The target is a bacterial cupin domain-containing protein.

Target sequence: MLERIDTPRTDKPWGYELLIAKTEVYVGKVLHVTAGQTLSLQYHERKDETIYLHHGEAVMVYHDDNGKPGECAMKPGDSFHIPPHSVHRLVAVGDCDFFEVSTPQLDDVVRLQDQYGRQGTVAP

Starting nanobody, numbered sequentially rather than by an antibody scheme: DVQLQASGGGSVQAGGSLRLSCVASQNLDDFVWVGWYRQVPGSQRERVALIVYSYKSYAGSVEGRFTISRDNAKNSIYLQMNNLKPEDSAVYYCRAQGNNGYWGQGTQVTVSS

A model of the two together, with the target as the first chain:
Amino acid sequence: MLERIDTPRTDKPWGYELLIAKTEVYVGKVLHVTAGQTLSLQYHERKDETIYLHHGEAVMVYHDDNGKPGECAMKPGDSFHIPPHSVHRLVAVGDCDFFEVSTPQLDDVVRLQDQYGRQGTVAP
Amino acid sequence: DVQLQASGGGSVQAGGSLRLSCVASQNLDDFVWVGWYRQVPGSQRERVALIVYSYKSYAGSVEGRFTISRDNAKNSIYLQMNNLKPEDSAVYYCRAQGNNGYWGQGTQVTVSS
């Protein structure tokens, strides 16, 4: 059954999200992140996701198995698979549009560091 | 309280060079990224260059002419500016971004034709 749906927008300290798909088995989002914004250093307990950079310039910051920080540049067309428990953070160098696809755990976030005062919370 | 002290500005003829310095009051590894911005009167600050760990990014207008670097032992961020043009004239600010963002006081660069 074809159904027209809305794409709800959630404002975030770093920009906004559009929820473009949500079913019992998958979620799709657009993340608009303004230049210089630094998303939370975080991981998920069950959420399995892929982040794709559609427009802009970004850096994926991550922790390796020993907790050592690393980074990967992202250019448009680049994507990263982020399985559960993988510590990650997005840094927007320019204005960025990311596409996130994931399993349906929308409130599954553990924030380790957050420049907006949301550490240890699931607040949007 | 993080303090950032920018210096090294001045007047130079077009085609010349300047090196800006910014000294932080704490270790640069405490920040997610550091960088340089510039501003002309009446405009927003624009990004010139930044470093995220070892990744360096430059505004298109300065790429190939400017080089950002850092020296963690001196808590210092540098901007080497070569082949300067009149349109590079601005107040230059250093920026450090961790849990909070911090700005330096700014240093004036003036490039004459």

Every structure and binding effect described here comes from computational prediction, not from a laboratory measurement.

Is Y53M/Q97A predicted to strengthen or weaken the starting nanobody's binding?

Prediction: It is expected to strengthen it, and this variant becomes the template, the best design so far and the base for further swaps. In CDR2, M53 keeps the tyrosine's contacts with target V61, P69 and E71 and adds G70 as the binder shifts. In CDR3, A97 gives up a faint contact with target T38. Flexible methionine may fit this strand surface better, though the step doesn't separate the swaps.

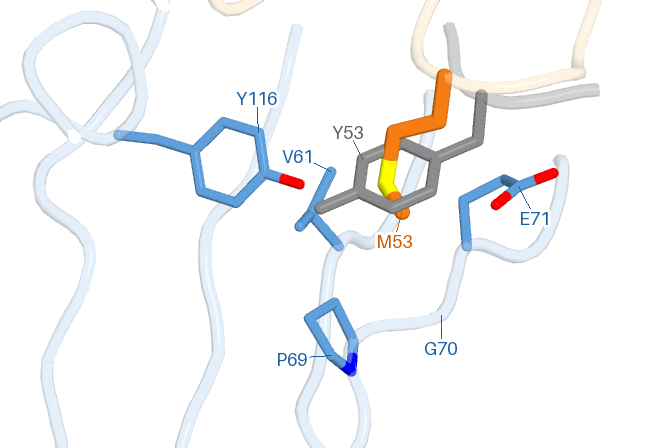
Y53M beside target V61, P69, G70 and E71, with the old side chain gray, the new one orange and target residues blue. Throughout, dashed lines are the polar contacts of just the one model drawn; the text counts only contacts that most of the models share.

Suppose I'm deciding whether to order W33L/S54T/N99D. Does it bind better or worse than the template?

Prediction: Better; modelled binding improves, and all three swaps carry forward. N99 only grazes the target, whereas D99 forms a salt bridge with target R89 and rests against Q113. L33 loses tryptophan's hydrogen bond to the target's G36 backbone but reaches V91, and T54 keeps serine's hydrogen bonds to target E71 while adding packing.

The binder also moves, so that its Y37 and R95 bond to the target's G36 backbone and its R47 pairs with target E57. The charge pairing at D99 is a plausible contributor among several.

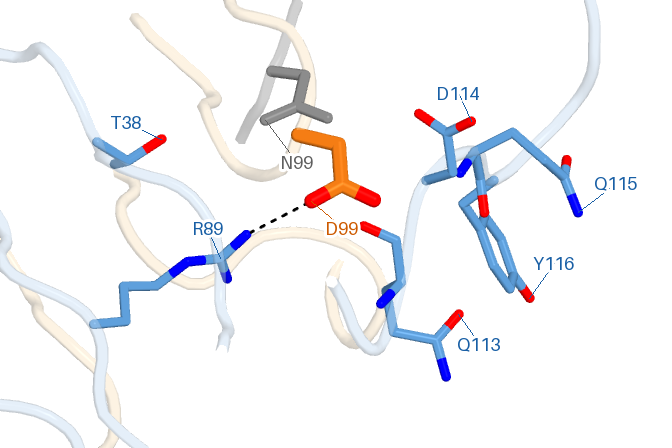
N99D with target R89, Q113 and their neighbours.

What does L33V/Y102F do to the binder's affinity?

Prediction: Nothing meaningful; computed affinity holds steady, and the template stays. The shorter V33 only brushes target G36 and V91, while F102 gains a light touch on target R118, Q119 and G120. Hydrogen bonds elsewhere come and go, perhaps cancelling out.

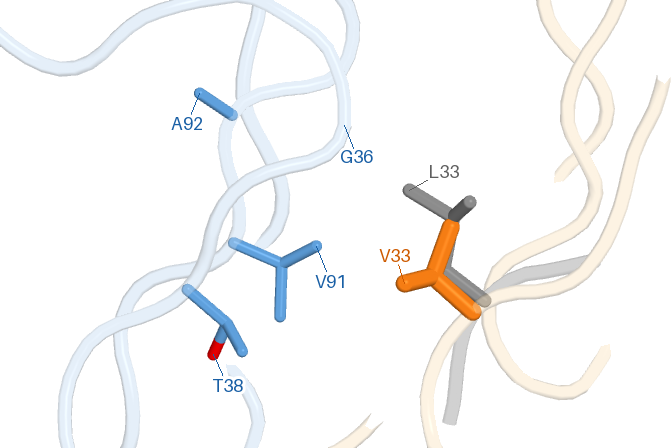
L33V near target G36, T38, V91 and A92.

How does D99N/Y102Q affect the binder's recognition of the target?

Prediction: Modelled recognition suffers badly. Neutral N99 loses the salt bridge to target R89 and the contact with Q113, and the binder repositions. Position 102 has no stable contact before or after, which makes the missing charge the likelier cause.

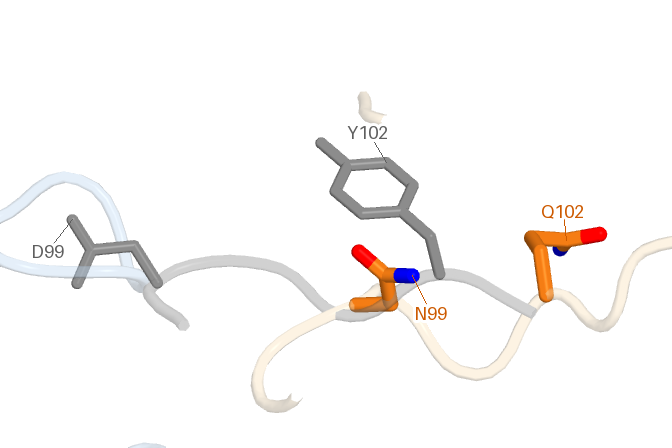
D99N/Y102Q with the old binder overlaid on the new pose and no target residue close enough to draw.

Is V32L predicted to strengthen or weaken binding?

Prediction: It is predicted to weaken it greatly. This CDR1 leucine meets the same target residues as valine, T38, R89 and V91, while the binder's neighbouring L33 loses target V91. The site may be too snug for a longer side chain, but the contacts alone don't explain so large a drop.

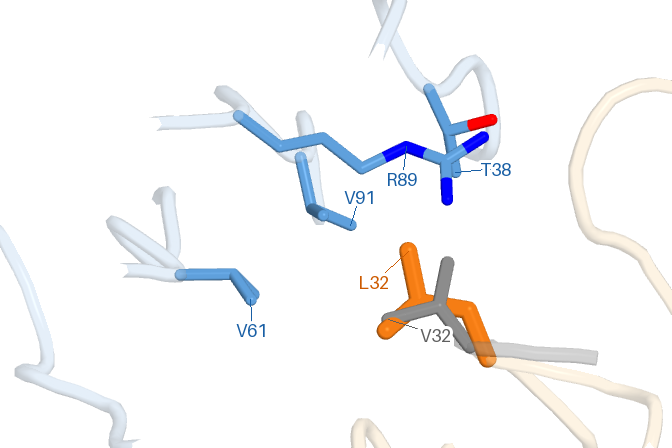
V32L among target T38, V61, R89 and V91.

If I order Y55H/S57K, should I expect better or worse binding than the template's?

Prediction: Far worse; computed binding drops sharply. In the template's CDR2, Y55 and S57 both hydrogen-bond to target E57, and the tyrosine ring lies against target V59 and A73. The variant cannot be placed reliably, so its contacts are unknown. Disturbing both hydroxyl partners of that glutamate may be too costly.

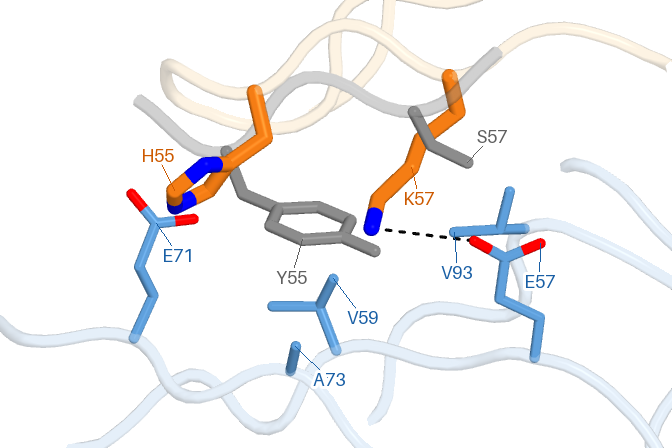
Y55H/S57K with target E57, V59, E71, A73 and V93.

What happens to affinity with Y55F/R95F/Y102R?

Prediction: Expected affinity falls steeply. F55 still covers target V59 and A73 and gains a backbone bond to E71, but has no hydroxyl for E57. In CDR3, F95 touches target G36 without arginine's hydrogen bond, and position 102 remains unengaged. The binder shifts and its V32 loses target R89 and V91. The lost polar bonds may share the blame.

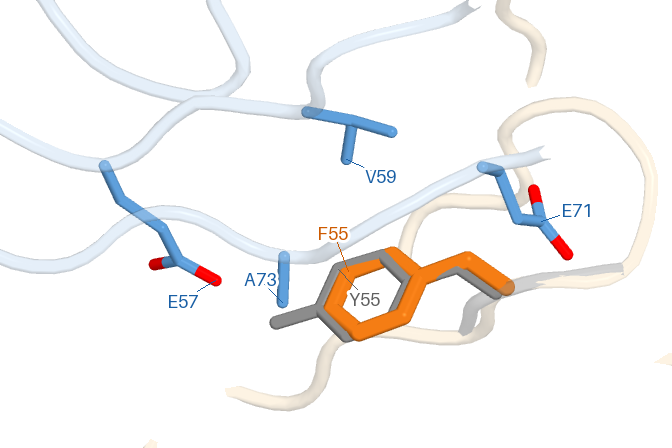
Y55F beside target E57, V59, E71 and A73.

Can you help me understand what S57K alone does to recognition?

Prediction: Recognition is expected to suffer. Lysine replaces serine's hydrogen bond to target E57 with a salt bridge and also leans on target V93. However, the binder's framework R47 loses its own bridge to that glutamate. A new charge pair need not be a net gain, and this spot may simply suit a small hydrogen-bond donor.

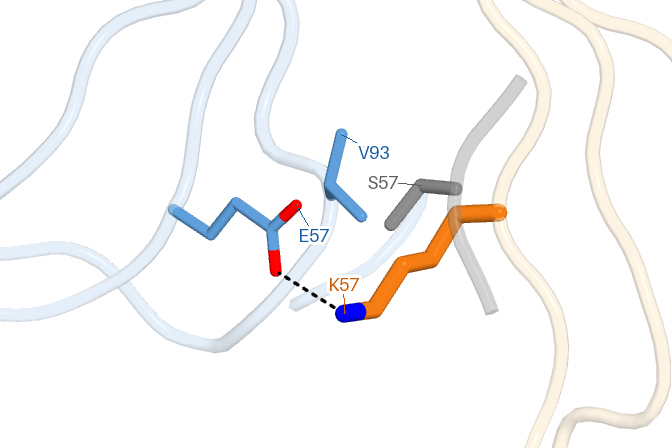
S57K next to target E57 and V93.

Should D99Y strengthen or weaken binding?

Prediction: It weakens predicted binding. The salt bridge to target R89 disappears, and the tyrosine only skims target R89, D114, Y116 and G117. Made on its own, this swap suggests that aromatic bulk is no substitute for a negative charge here.

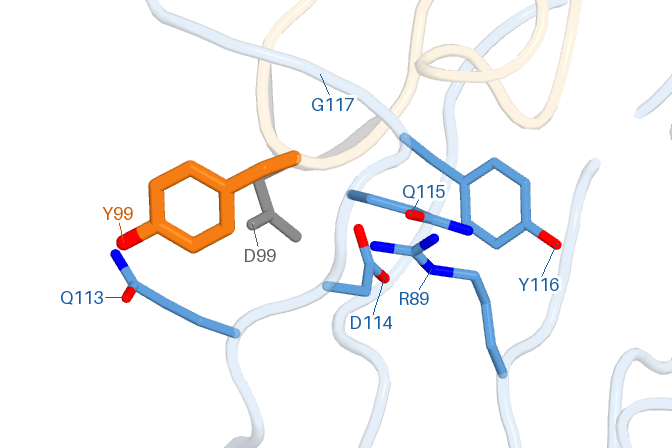
D99Y with target R89 and the loop from Q113 to G117.

I'm weighing up D99N/Y102D. Does it bind better or worse than the template?

Prediction: Worse; modelled binding drops. The binder changes position, and neither N99 nor D102 holds a lasting contact. Its net charge is unchanged, yet the bridge to target R89 is gone, so where the acid sits appears to matter.

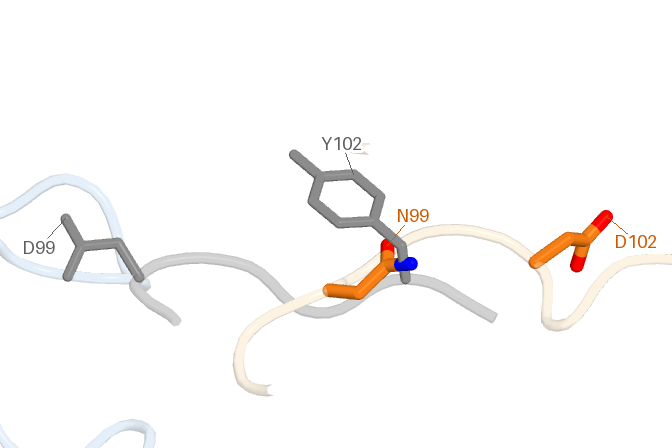
D99N/Y102D with the old binder superimposed on the new pose and no target residue within drawing range.

What does L33E/R95F/G101E do to affinity?

Prediction: It lowers computed affinity a great deal. E33 barely reaches target G36 and V91, where leucine packs, and F95 loses the bond to the target's G36 backbone. E101 gains a hydrogen bond to target Q37, but the binder moves and its D99 parts from target R89. A charge beside a nonpolar patch and the loss of arginine could both contribute.

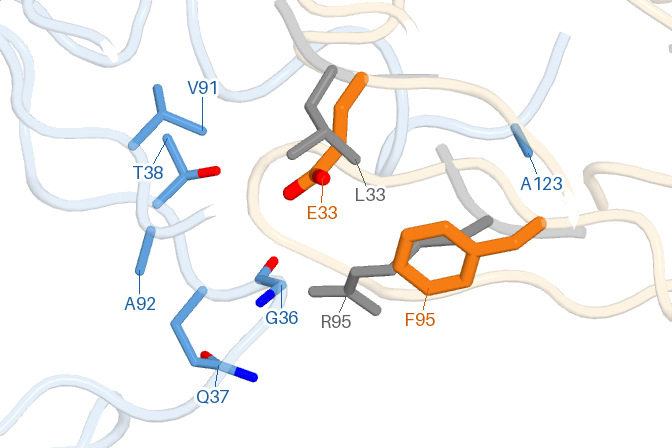
L33E/R95F near target G36, Q37, T38 and V91.

How does recognition respond to G101E by itself?

Prediction: Modelled recognition improves, and this variant becomes the template. The contacts offer no clear reason, since neither glycine nor glutamate at this CDR3 position steadily touches the target. Binder Y55 gains a backbone hydrogen bond to target E71, while binder L33, Y37 and R47 lose their links to target V91, G36 and E57, respectively. The previous step's drop therefore probably traces to its other swaps, or to the combination.

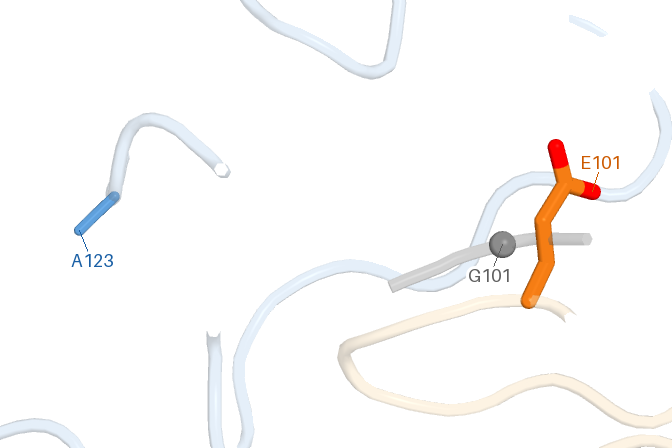
G101E with target A123.

Is D30Y/V52N/T54K predicted to strengthen or weaken binding?

Prediction: It is expected to weaken it. Y30 loses aspartate's contact with target Y116. As the binder shifts, N52 leaves target V59 and V91 for V93, and K54 trades the hydrogen bonds to target E71 for contact with A73. Polar asparagine is probably a poor match for the valine patch, though any of these losses could matter.

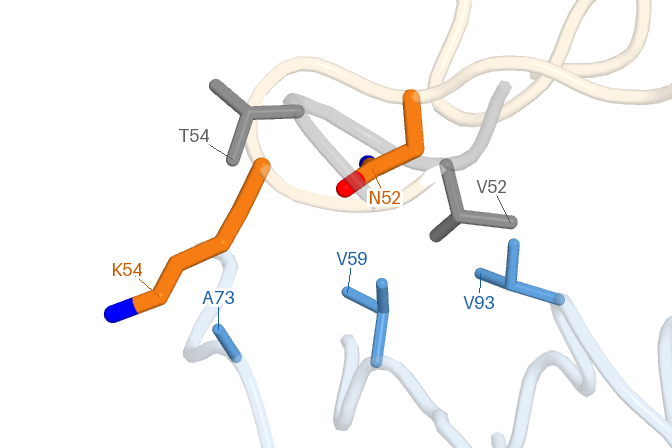
V52N/T54K near target V59, A73 and V93, with the old binder overlaid on the new pose.

Before I order L50K, is it likely to bind better or worse than the template?

Prediction: Much worse; predicted binding falls sharply. This CDR2 leucine sits against target V93, and with lysine no dependable binding arrangement emerges. The likely problem is putting a charge into a hydrophobic contact, where it would have to shed water.

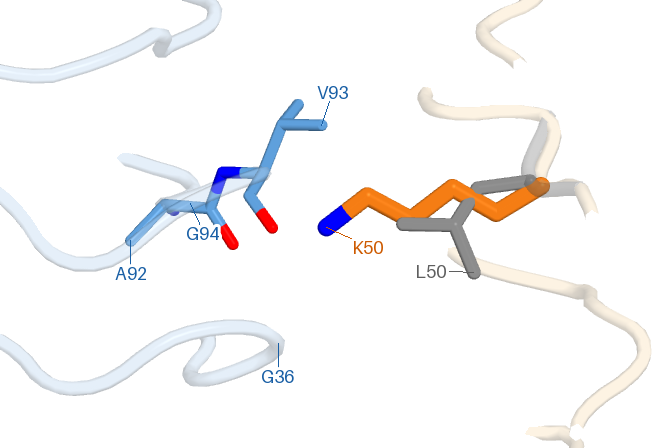
L50K laid onto the template's pose, near target G36, A92, V93 and G94.

What is the effect of T54H/G98E/D99K on affinity?

Prediction: Computed affinity goes down. H54 preserves the hydrogen bonds to target E71. E98 takes over the salt bridge to target R89 but lies near the target's acidic D114. K99 gives up aspartate's bridge and its hydrogen bonds with target D114, and approaches the target's positive R118. Repulsion between like charges may outweigh the replacement bridge.

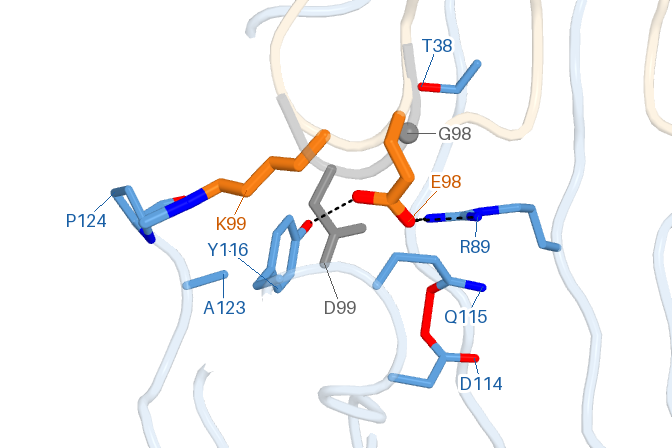
G98E/D99K with target T38, R89, D114 and nearby residues.

I wonder how L33W/M53I changes recognition of the target?

Prediction: Recognition is predicted to decline. W33 hydrogen-bonds to target T38 and reaches V91, but binder V32 and V52 lose that valine, and binder G98 loses its bond to T38. I53 gains a backbone bond to target E71 while letting go of V61. The large ring may displace its neighbours, or branched isoleucine may lack the reach.

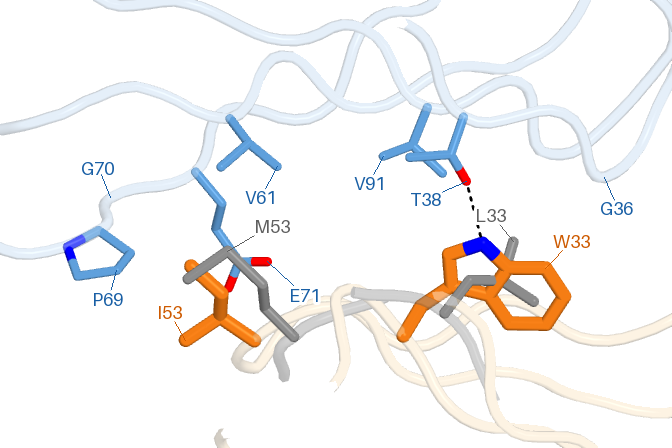
L33W/M53I with target G36, T38, V61, P69, G70, E71 and V91.

Would D30R/F31L/L50A strengthen or weaken binding?

Prediction: It weakens modelled binding. In CDR1, R30 touches target Q113 instead of Y116, and L31 loses phenylalanine's glancing contact with that tyrosine. A50 no longer reaches target V93, and binder D99 loses its bridge to target R89. Together with L50K, this suggests that leucine is useful at 50, although the CDR1 swaps may contribute.

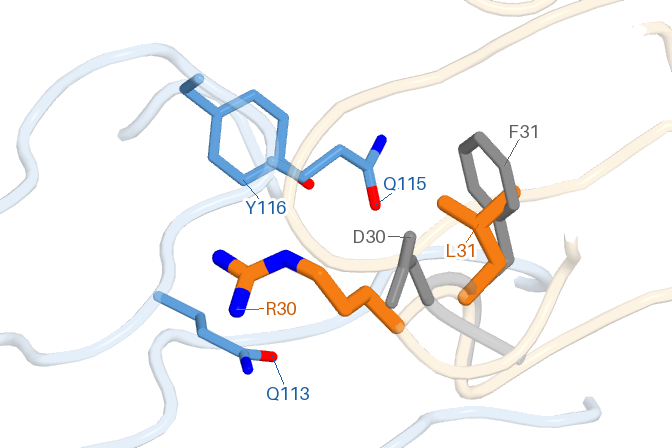
D30R/F31L beside target Q113, Q115 and Y116.

Say I'm considering N27L/N100D. Does it bind better or worse than the template?

Prediction: Neither; expected binding is about the same, and the template is kept. Position 27 in CDR1 and position 100 in CDR3 make no persistent target contact before or after, which probably explains the tolerance.

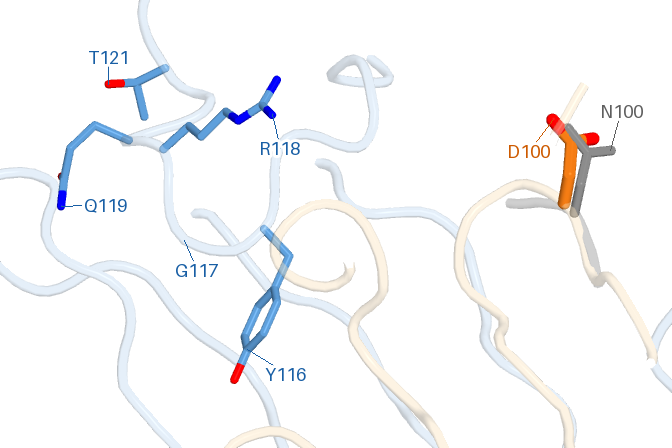
N100D with target Y116, G117, R118, Q119 and T121.

What does S57P do to affinity?

Prediction: It lowers predicted affinity. Proline touches target V93 but cannot supply serine's hydrogen bond to target E57. Binder R47 regains its bridge to that glutamate, yet binder L50 loses target V93 and binder Y55 loses its backbone bond to target E71. As with lysine, the result suggests a preference for a small hydroxyl side chain.

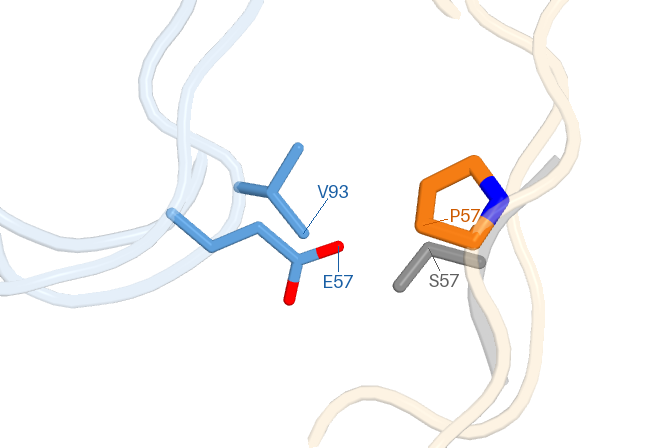
S57P next to target E57 and V93.

The best design overall carries W33L/Y53M/S54T/Q97A/N99D/G101E. It is predicted to bind far better than the starting nanobody, with a confidently modelled interface.

Final sequence: DVQLQASGGGSVQAGGSLRLSCVASQNLDDFVLVGWYRQVPGSQRERVALIVMTYKSYAGSVEGRFTISRDNAKNSIYLQMNNLKPEDSAVYYCRAAGDNEYWGQGTQVTVSS

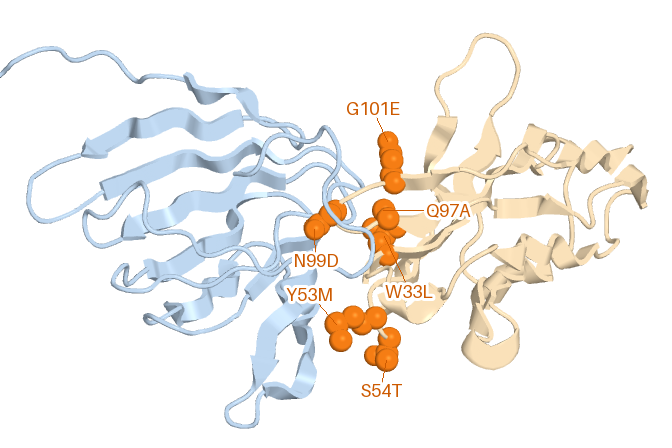
The whole final complex, with the target pale blue, the binder pale orange and side chains that differ from the start as orange spheres.

For this target, the predictions favor hydrophobic side chains of the right size over its valines. Binder V32 meets target T38, R89 and V91, binder L50 covers target V93, and binder V52 spans target V59 and V91. Binder M53 stretches across target V61 and P69 to E71, while binder L33 rests on target G36 and T38.

Around that packing, they favor well-placed polar groups. The binder's Y55 and S57 offer hydroxyls to target E57, and its T54 bonds to target E71. In CDR3, R95 bonds to the target's G36 backbone, the G98 backbone bonds to target T38, and D99 pairs with target R89. Glutamate at binder position 101 is also favored, without a direct contact to explain it.

The predictions argue against enlarging binder V32 to leucine, putting lysine at 50, or replacing S57 with lysine or proline. Every variant that removes D99 fares worse, as do those replacing Y55 or R95, though the latter two only ever change alongside other swaps. Finally, a new salt bridge is no guarantee of better predicted binding, especially when it takes a partner from an existing one.